Reading an antibody interface with anthranilate phosphoribosyltransferase

The target is anthranilate phosphoribosyltransferase from Campylobacterota, possibly just one domain of it. Its site is mostly helical, with adjoining loops, and mixes hydrophobic and charged side chains. The binder is an antibody Fv.

Target sequence: MNTDDKELLKQVTLLGIMKKKPDETLNDVMVMLVDTGMYSMKEAKQIFKELKADKYLVDGCLTLKGITEAKAAEAMFKQG

Starting design: VH: QITLKESGPTLVKPTQTLTLTCTVSGFSLQDYNVHWIRQPPGKALEWLGVILDFGFALYNAAFMSRLTITKDNSKNQVVLTMNNMDPVDTATYYCARKELLKMAFFYWGQGTLVTVSS VL: DIQMTQSPSSLSASVGDRVTITCKASQDVDKYLAWYQQKPGKAPKLLIYDATSRHTGVPDRFSGSGYGTDFTFTISSLQPEDIATYFCQQGNLLPATFGQGTKLEIK

In silico complex, binder last:
């Protein structure tokens, strides 16, 4: 496991957002990912900010770019 | 009442694959992450990995090449698979769950001792 | 990985004594430090989380303090049923890591 790999953390974050249940908020997803210990709450907030800035998220929703990256990450992780 | 219980073989020969099942009750695997932790006799606990509520697994880098964690939400089961077992892998294996944002393991299975020997 | 170093590795004390165990992290773990009690053949039992918070049902004689890298666990008045191994765990970053334990004996 590589907790310093920010790209991996972004990929897992996007996958968590894509798998979000209808009754969950983005904050609920962030909290559950922080709960794993993969990053702190401070690190999670920074990653979400970067995902928004890079247009993976707009108005709290995954963009096509975001969905594409999440699906690519899911496919890669299931093979590995 | 929240419970976790490990099951599987207690004796494994070197090079064989270990498969352990954690059966959970009192919570949904769709709502909580479940961790695997082991303890070699007389030694410190070692964190192995976690299966996230949405089905993605994260692993300790030390075990990553031979460790797989999966789950079946409908059966309330989390499955640990560890390839190429060695006598140094002899340990009590636990599944465990945190409380949200407490960063500590509040609920533990009773543990199962797995001995790896010829 | 964050290494957790516990002191002492073993300890012998009399009923009623104040017992102190320390835990040092190799890196900052903020408040995310837990203390567990483990009796032979049993799973760990959580006593303290977030460095200072007692888990439900844990007697007042158990307490924790510290922040960052230096943490202390205290039993204010040792009881016979407190014979066990005690260890710390950091939960700040994966992998979660555990101290090697302090074996506590009476007398």
């Amino acid at each position: 496991m590589n907790t310093d790999d920010k790209e991996l953390l972004k990929q897992v974050t996007l996958l968590g957002i894509m798998k979000k249940k209808p009754d969950e908020t983005l904050n609920d997803v962030m909290v559950m990912l922080v709960d794993t210990g993969m990053y702190s709450m401070k690190e999670a907030k920074q990653i979400f900010k970067e995902l928004k800035a890079d247009k993976y998220l707009v108005d709290g929703c995954l963009t096509l770019k975001g969905i594409t990256e999440a699906k690519a990450a899911e496919a890669m992780f299931k093979q590995g | 009442q929240i419970t976790l219980k490990e099951s599987g073989p207690t004796l494994v020969k070197p090079t064989q694959t270990l498969t352990l099942t954690c059966t959970v009750s009192g919570f949904s695997l769709q709502d909580y992450n479940v961790h695997w932790i082991r303890q070699p006799p007389g030694k410190a606990l070692e964190w192995l990995g976690v299966i996230l509520d949405f089905g993605f697994a994260l692993y300790n880098a030390a075990f990553m090449s031979r460790l797989t964690i999966t789950k079946d939400n409908s059966k309330n089961q989390v499955v640990l698979t560890m390839n190429n077992m060695d006598p140094v892998d002899t340990a009590t294996y636990y599944c465990a769950r945190k409380e949200l944002l407490k960063m500590a393991f509040f609920y533990w299975g009773q543990g199962t001792l797995v001995t790896v020997s010829s | 990985d964050i290494q957790m170093t516990q002191s002492p590795s073993s300890l012998s004390a009399s009923v009623g004594d104040r017992v102190t165990i320390t835990c040092k992290a190799s890196q900052d773990v903020d408040k995310y430090l837990a203390w567990y009690q483990q009796k032979p053949g049993k799973a760990p039992k959580l006593l303290i989380y977030d460095a200072t918070s007692r888990h439900t049902g844990v007697p007042d004689r158990f307490s924790g303090s510290g922040y960052g890298t230096d943490f202390t666990f205290t039993i204010s008045s040792l009881q016979p049923e407190d014979i066990a191994t005690y260890f710390c765990q950091q939960g700040n970053l994966l992998p979660a890591t555990f101290g090697q334990g302090t074996k506590l004996e009476i007398k």

Every structure and binding outcome here comes from computation rather than experiment. Binder residues carry HC or LC for the heavy or light chain, and unprefixed residues are the target's. Numbering runs sequentially along each chain. Each trial starts from, and is compared with, the best design so far.

HC Q30, in CDR-H1, hydrogen-bonds to K21 through its backbone. Does HC Q30T improve predicted binding, or is it a liability? Neither; it's neutral, and the starting design stays. Threonine makes the same bond, probably because a backbone contact asks little of the side chain.

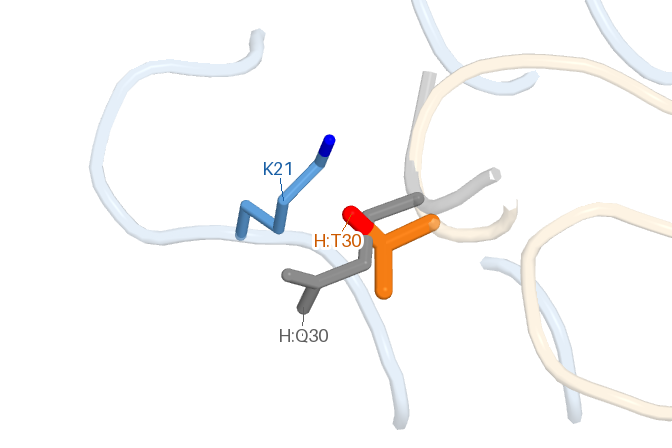
HC Q30T beside K21, with the old side chain gray, the new one orange and target residues blue. In every panel, a dashed line is a polar contact in that particular model; the text goes by what most predictions agree on, which may be fewer bonds.

HC F56, in CDR-H2, rests against V12, L15 and F77, while LC L93, in CDR-L3, only grazes G37. What is the expected affinity change for HC F56K/LC L93Y? A large decrease. The variant cannot be placed reliably on the target. Putting a charge into a hydrophobic patch is a plausible cause, though neither swap is tested alone.

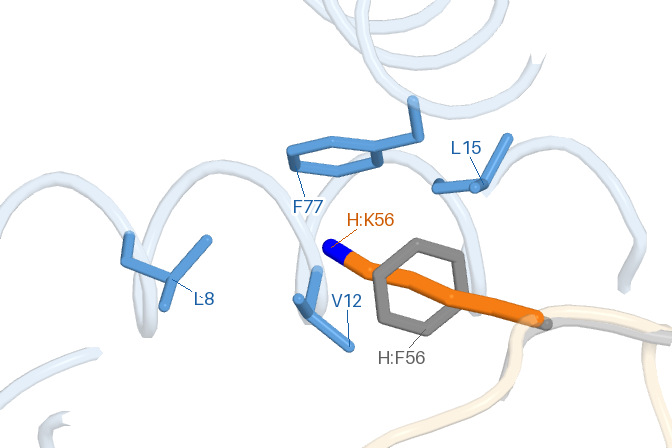
HC F56K, overlaid on the earlier pose, with L8, V12, L15 and F77.

Next to LC L93 and its faint contact with G37, LC L94 lies against T36, G37 and M38 and shares a backbone hydrogen bond with G37. Is predicted binding diminished in LC L93N/L94F? No; it is enhanced, and both swaps carry forward. Asparagine still just brushes G37, while phenylalanine keeps the bond and covers G37 and M38. Elsewhere, HC H35 gains a hydrogen bond to D35, HC V50 meets T36 and HC L52 meets L33, while CDR-H3 gives up some contact with V34 and D35. The pair may reseat the binder more favorably.

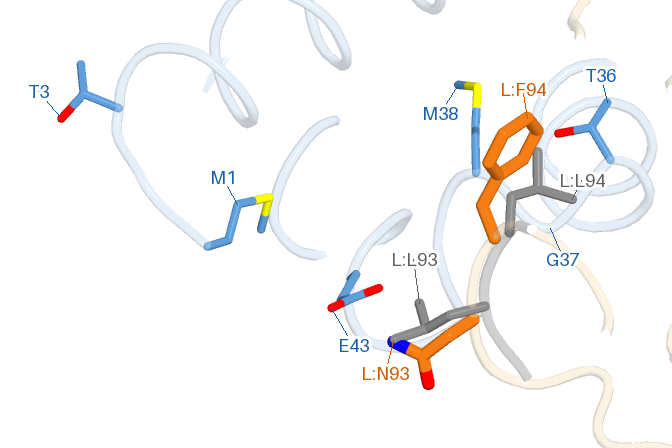
LC L93N/L94F with nearby target residues, including T36, G37 and M38.

HC L58, in CDR-H2, now leans on T36 and M38. With HC L58S, is the binder expected to become less sticky? Yes, less sticky. Serine reaches only M38, and nearby HC F56 trades L15 for M38. A small polar side chain probably covers this largely nonpolar surface too poorly.

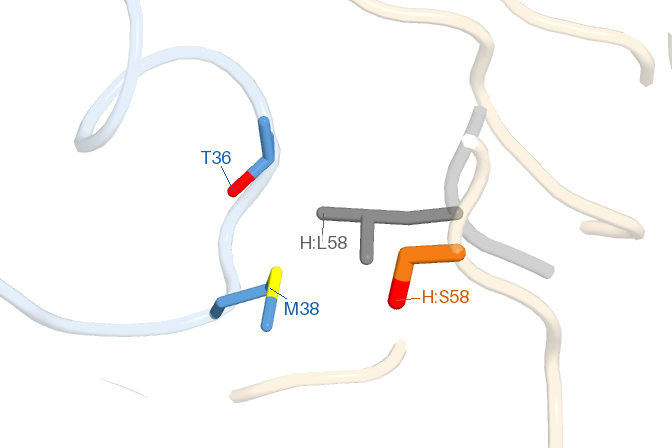
HC L58S beside T36 and M38.

HC H35, in CDR-H1, hydrogen-bonds to D35, and LC F94 sits on G37 and M38. Does HC H35R/LC F94L represent an improvement in predicted binding? No, a regression. Arginine forms a salt bridge with D35 and bonds to its backbone. Leucine touches T36, G37 and M38 but lacks the backbone bond, and HC V50 loses T36. Either swap could be responsible, so a new salt bridge is no guarantee of a better design.

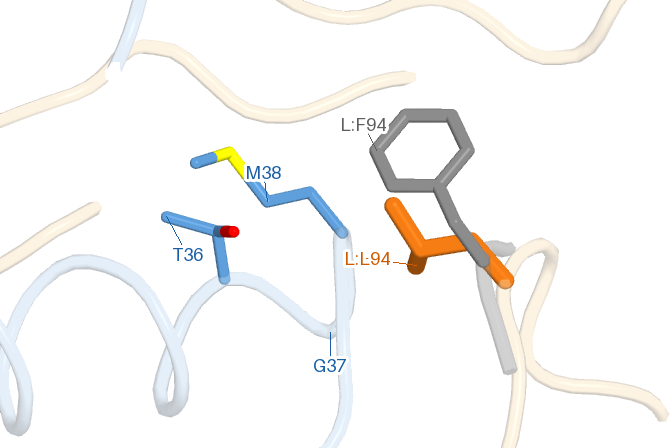
LC F94L beside T36, G37 and M38.

HC V50, in CDR-H2, nestles against T36. Does HC V50L improve predicted binding, or is it a liability? It's a severe liability. No dependable structure of the complex emerges, so the idea that leucine crowds a tight space is only an inference.

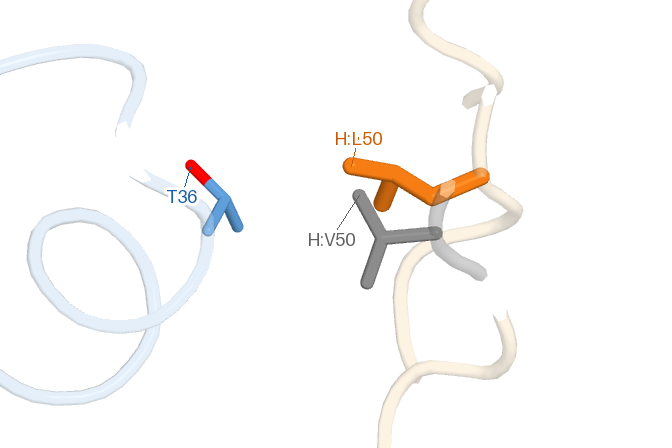
HC V50L beside T36.

LC N93 makes only glancing contact with G37. What is the expected affinity change for LC N93H? An increase, and this becomes the best design so far. Histidine touches G37 just as lightly, and HC L100 loses M32, so the contacts do not explain the gain.

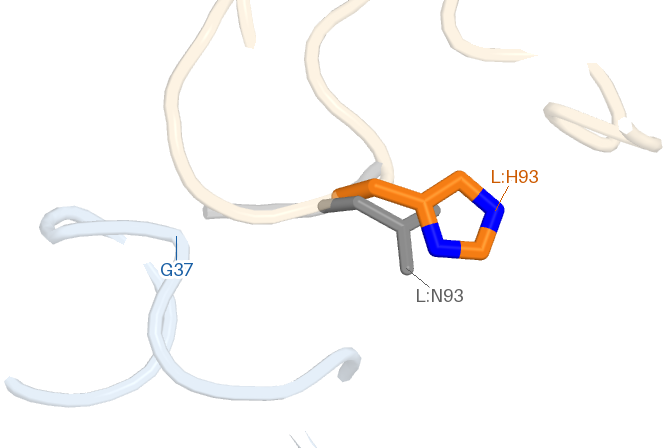
LC N93H beside G37.

With LC H93 in place, HC V50 still rests on T36. Is predicted binding diminished by HC V50L in this setting? Yes, diminished. Leucine keeps the T36 contact, but HC H35 loses its hydrogen bond to D35 and HC N33 no longer presses against that aspartate. The extra bulk may displace its neighbors, which would also fit the earlier, larger loss.

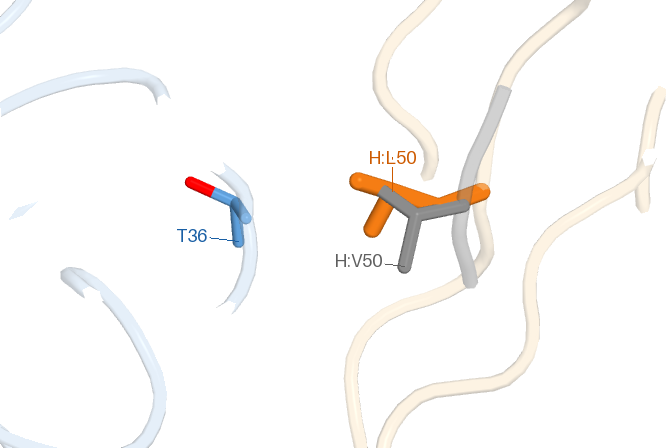
HC V50L with T36.

In CDR-H2, HC F54 lies among L15, G16, K19 and L33, while HC L58 covers T36 and M38. With HC F54Y/L58F, is the binder predicted to become less sticky? Yes, less sticky. Tyrosine retains only G16 and K19, and the new phenylalanine adds V12 as HC F56 loses it. The hydroxyl may suit the target's leucines poorly, or the added ring may crowd its neighbor; this trial cannot separate the two.

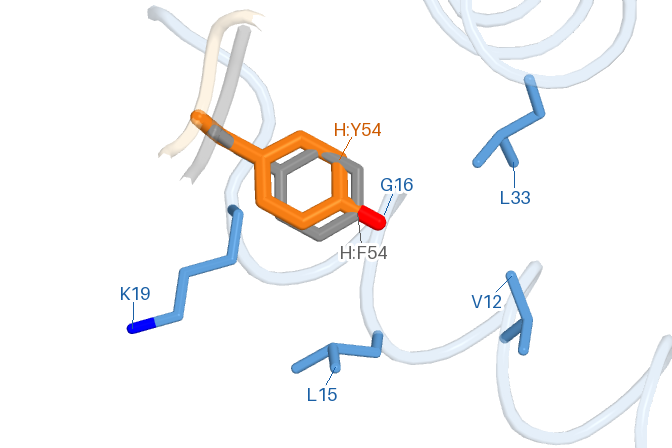
HC F54Y with V12, L15, G16, K19 and L33.

HC F56 contacts V12, L15 and F77, and HC L100, in CDR-H3, contacts V31. Does HC F56Y/L100M represent an improvement in computed binding? No, a large regression. Methionine keeps V31 and adds M32, but tyrosine holds only F77. Both trials that make HC F56 more polar fare very badly, suggesting a need for a nonpolar ring, although each includes a second swap.

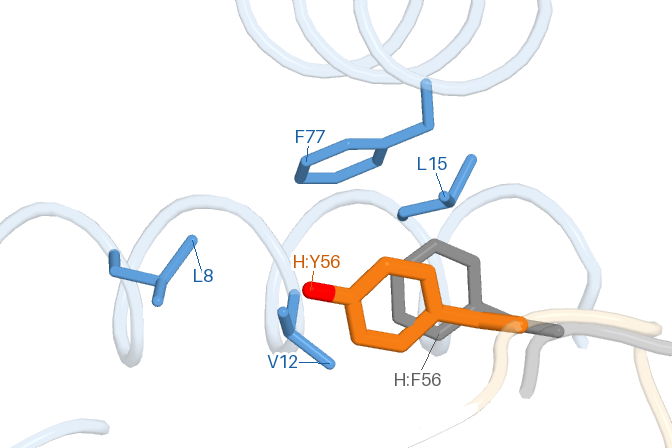
HC F56Y with L8, V12, L15 and F77.

HC D53, in CDR-H2, touches M32 and sits close to E24, another negative charge. Does HC D53S improve predicted binding, or is it a liability? It's a liability. Serine keeps M32 and removes the apparent repulsion, so the contacts leave the loss unexplained. Perhaps aspartate helps shape the loop.

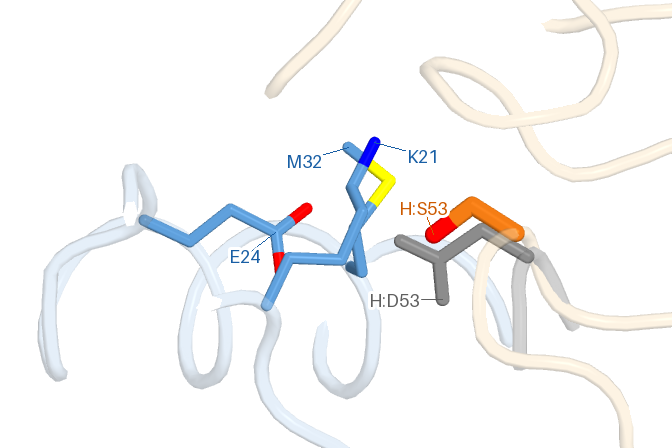
HC D53S with K21, E24 and M32.

HC D31, in CDR-H1, forms a salt bridge with K21, while LC F94 covers G37 and M38. What is the expected affinity change for HC D31S/LC F94S? A decrease. HC S31 loses the bridge and merely skims M32, while LC S94 keeps G37 and the backbone bond but lets go of M38. The missing charge pair, the smaller hydrophobic surface or both could account for it.

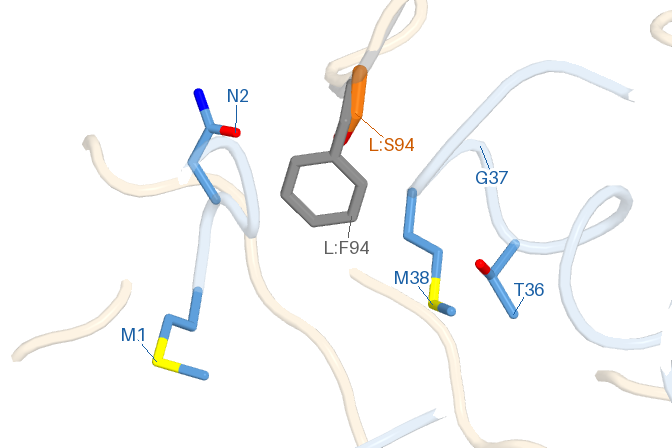
LC F94S with nearby target residues, including T36, G37 and M38.

In CDR-H3, HC L101 rests on V31 and HC M103 on V34. Is predicted binding diminished in HC L101F/M103L? Yes, greatly. The binder's placement becomes too uncertain to read contacts from. Both swaps stay hydrophobic, so shape is the likelier problem: one adds a rigid ring, and the other replaces a flexible chain with a branched one.

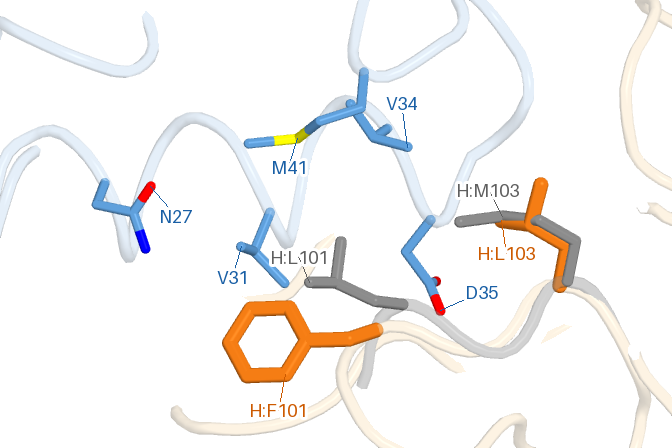
HC L101F/M103L, overlaid on the earlier pose, with N27, V31, V34, D35 and M41.

LC N92, in CDR-L3, scarcely reaches S40. With LC N92R, is the binder expected to become less sticky? No, it is predicted to be stickier, and the swap is kept. Arginine forms a salt bridge with E43. Its length and positive charge probably let it engage a partner that asparagine cannot.

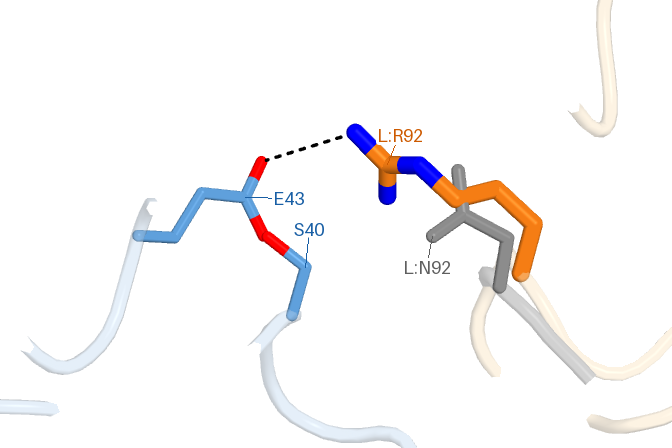
LC N92R beside S40 and E43.

HC Q30 bonds to K21 through its backbone, and HC L52, in CDR-H2, lies against L33 and T36. Does HC Q30T/L52T represent an improvement in predicted binding? Yes, an improvement, and both swaps are kept. HC T30 preserves the bond, HC T52 only brushes L33 and T36, and LC F94 loses M38. The earlier neutral result for HC Q30T points toward HC L52T, though that test used a different background. The thinner contacts do not explain the gain.

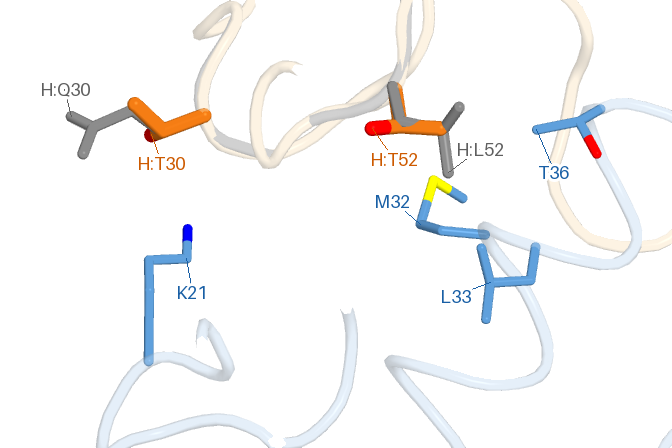
HC Q30T/L52T with K21, M32, L33 and T36.

That variant is the best overall. It carries HC Q30T/L52T and LC N92R/L93H/L94F, has a confidently modelled interface, and is predicted to bind far better than the start.

Final design: VH: QITLKESGPTLVKPTQTLTLTCTVSGFSLTDYNVHWIRQPPGKALEWLGVITDFGFALYNAAFMSRLTITKDNSKNQVVLTMNNMDPVDTATYYCARKELLKMAFFYWGQGTLVTVSS VL: DIQMTQSPSSLSASVGDRVTITCKASQDVDKYLAWYQQKPGKAPKLLIYDATSRHTGVPDRFSGSGYGTDFTFTISSLQPEDIATYFCQQGRHFPATFGQGTKLEIK

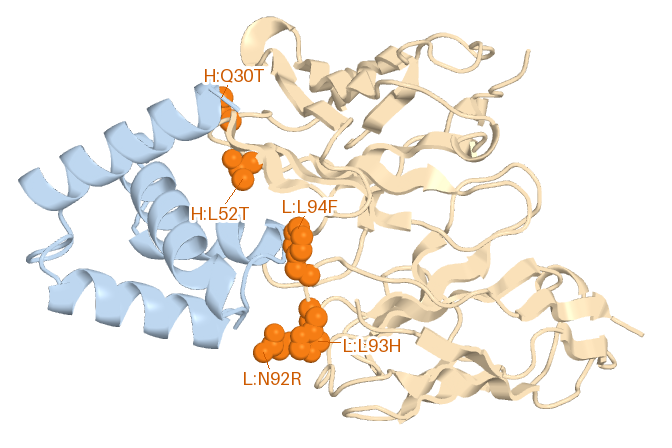
The final complex, with the target pale blue, the binder pale orange and side chains that differ from the start as orange spheres.

What, then, does this target want? The predictions favor a hydrophobic CDR-H2 face: phenylalanine at HC 54 against L15, G16, K19 and L33, phenylalanine at HC 56 against V12 and F77, a compact valine at HC 50 on T36, and leucine at HC 58 over T36 and M38. HC L100, HC L101 and HC M103 extend that cover to V31 and V34.

Around it, the favored design pairs HC D31 with K21 and LC R92 with E43, and offers D35 hydrogen bonds from HC N33, HC H35 and HC K98. It also has LC F94 on G37 and, for less visible reasons, HC T52, HC D53 and LC H93. The predictions argue against leucine at HC 50 and serine at HC 53 or HC 58. On the weaker evidence of paired swaps, they also discourage adding polarity at HC 54 or HC 56 and reshaping the hydrophobic side chains of CDR-H3.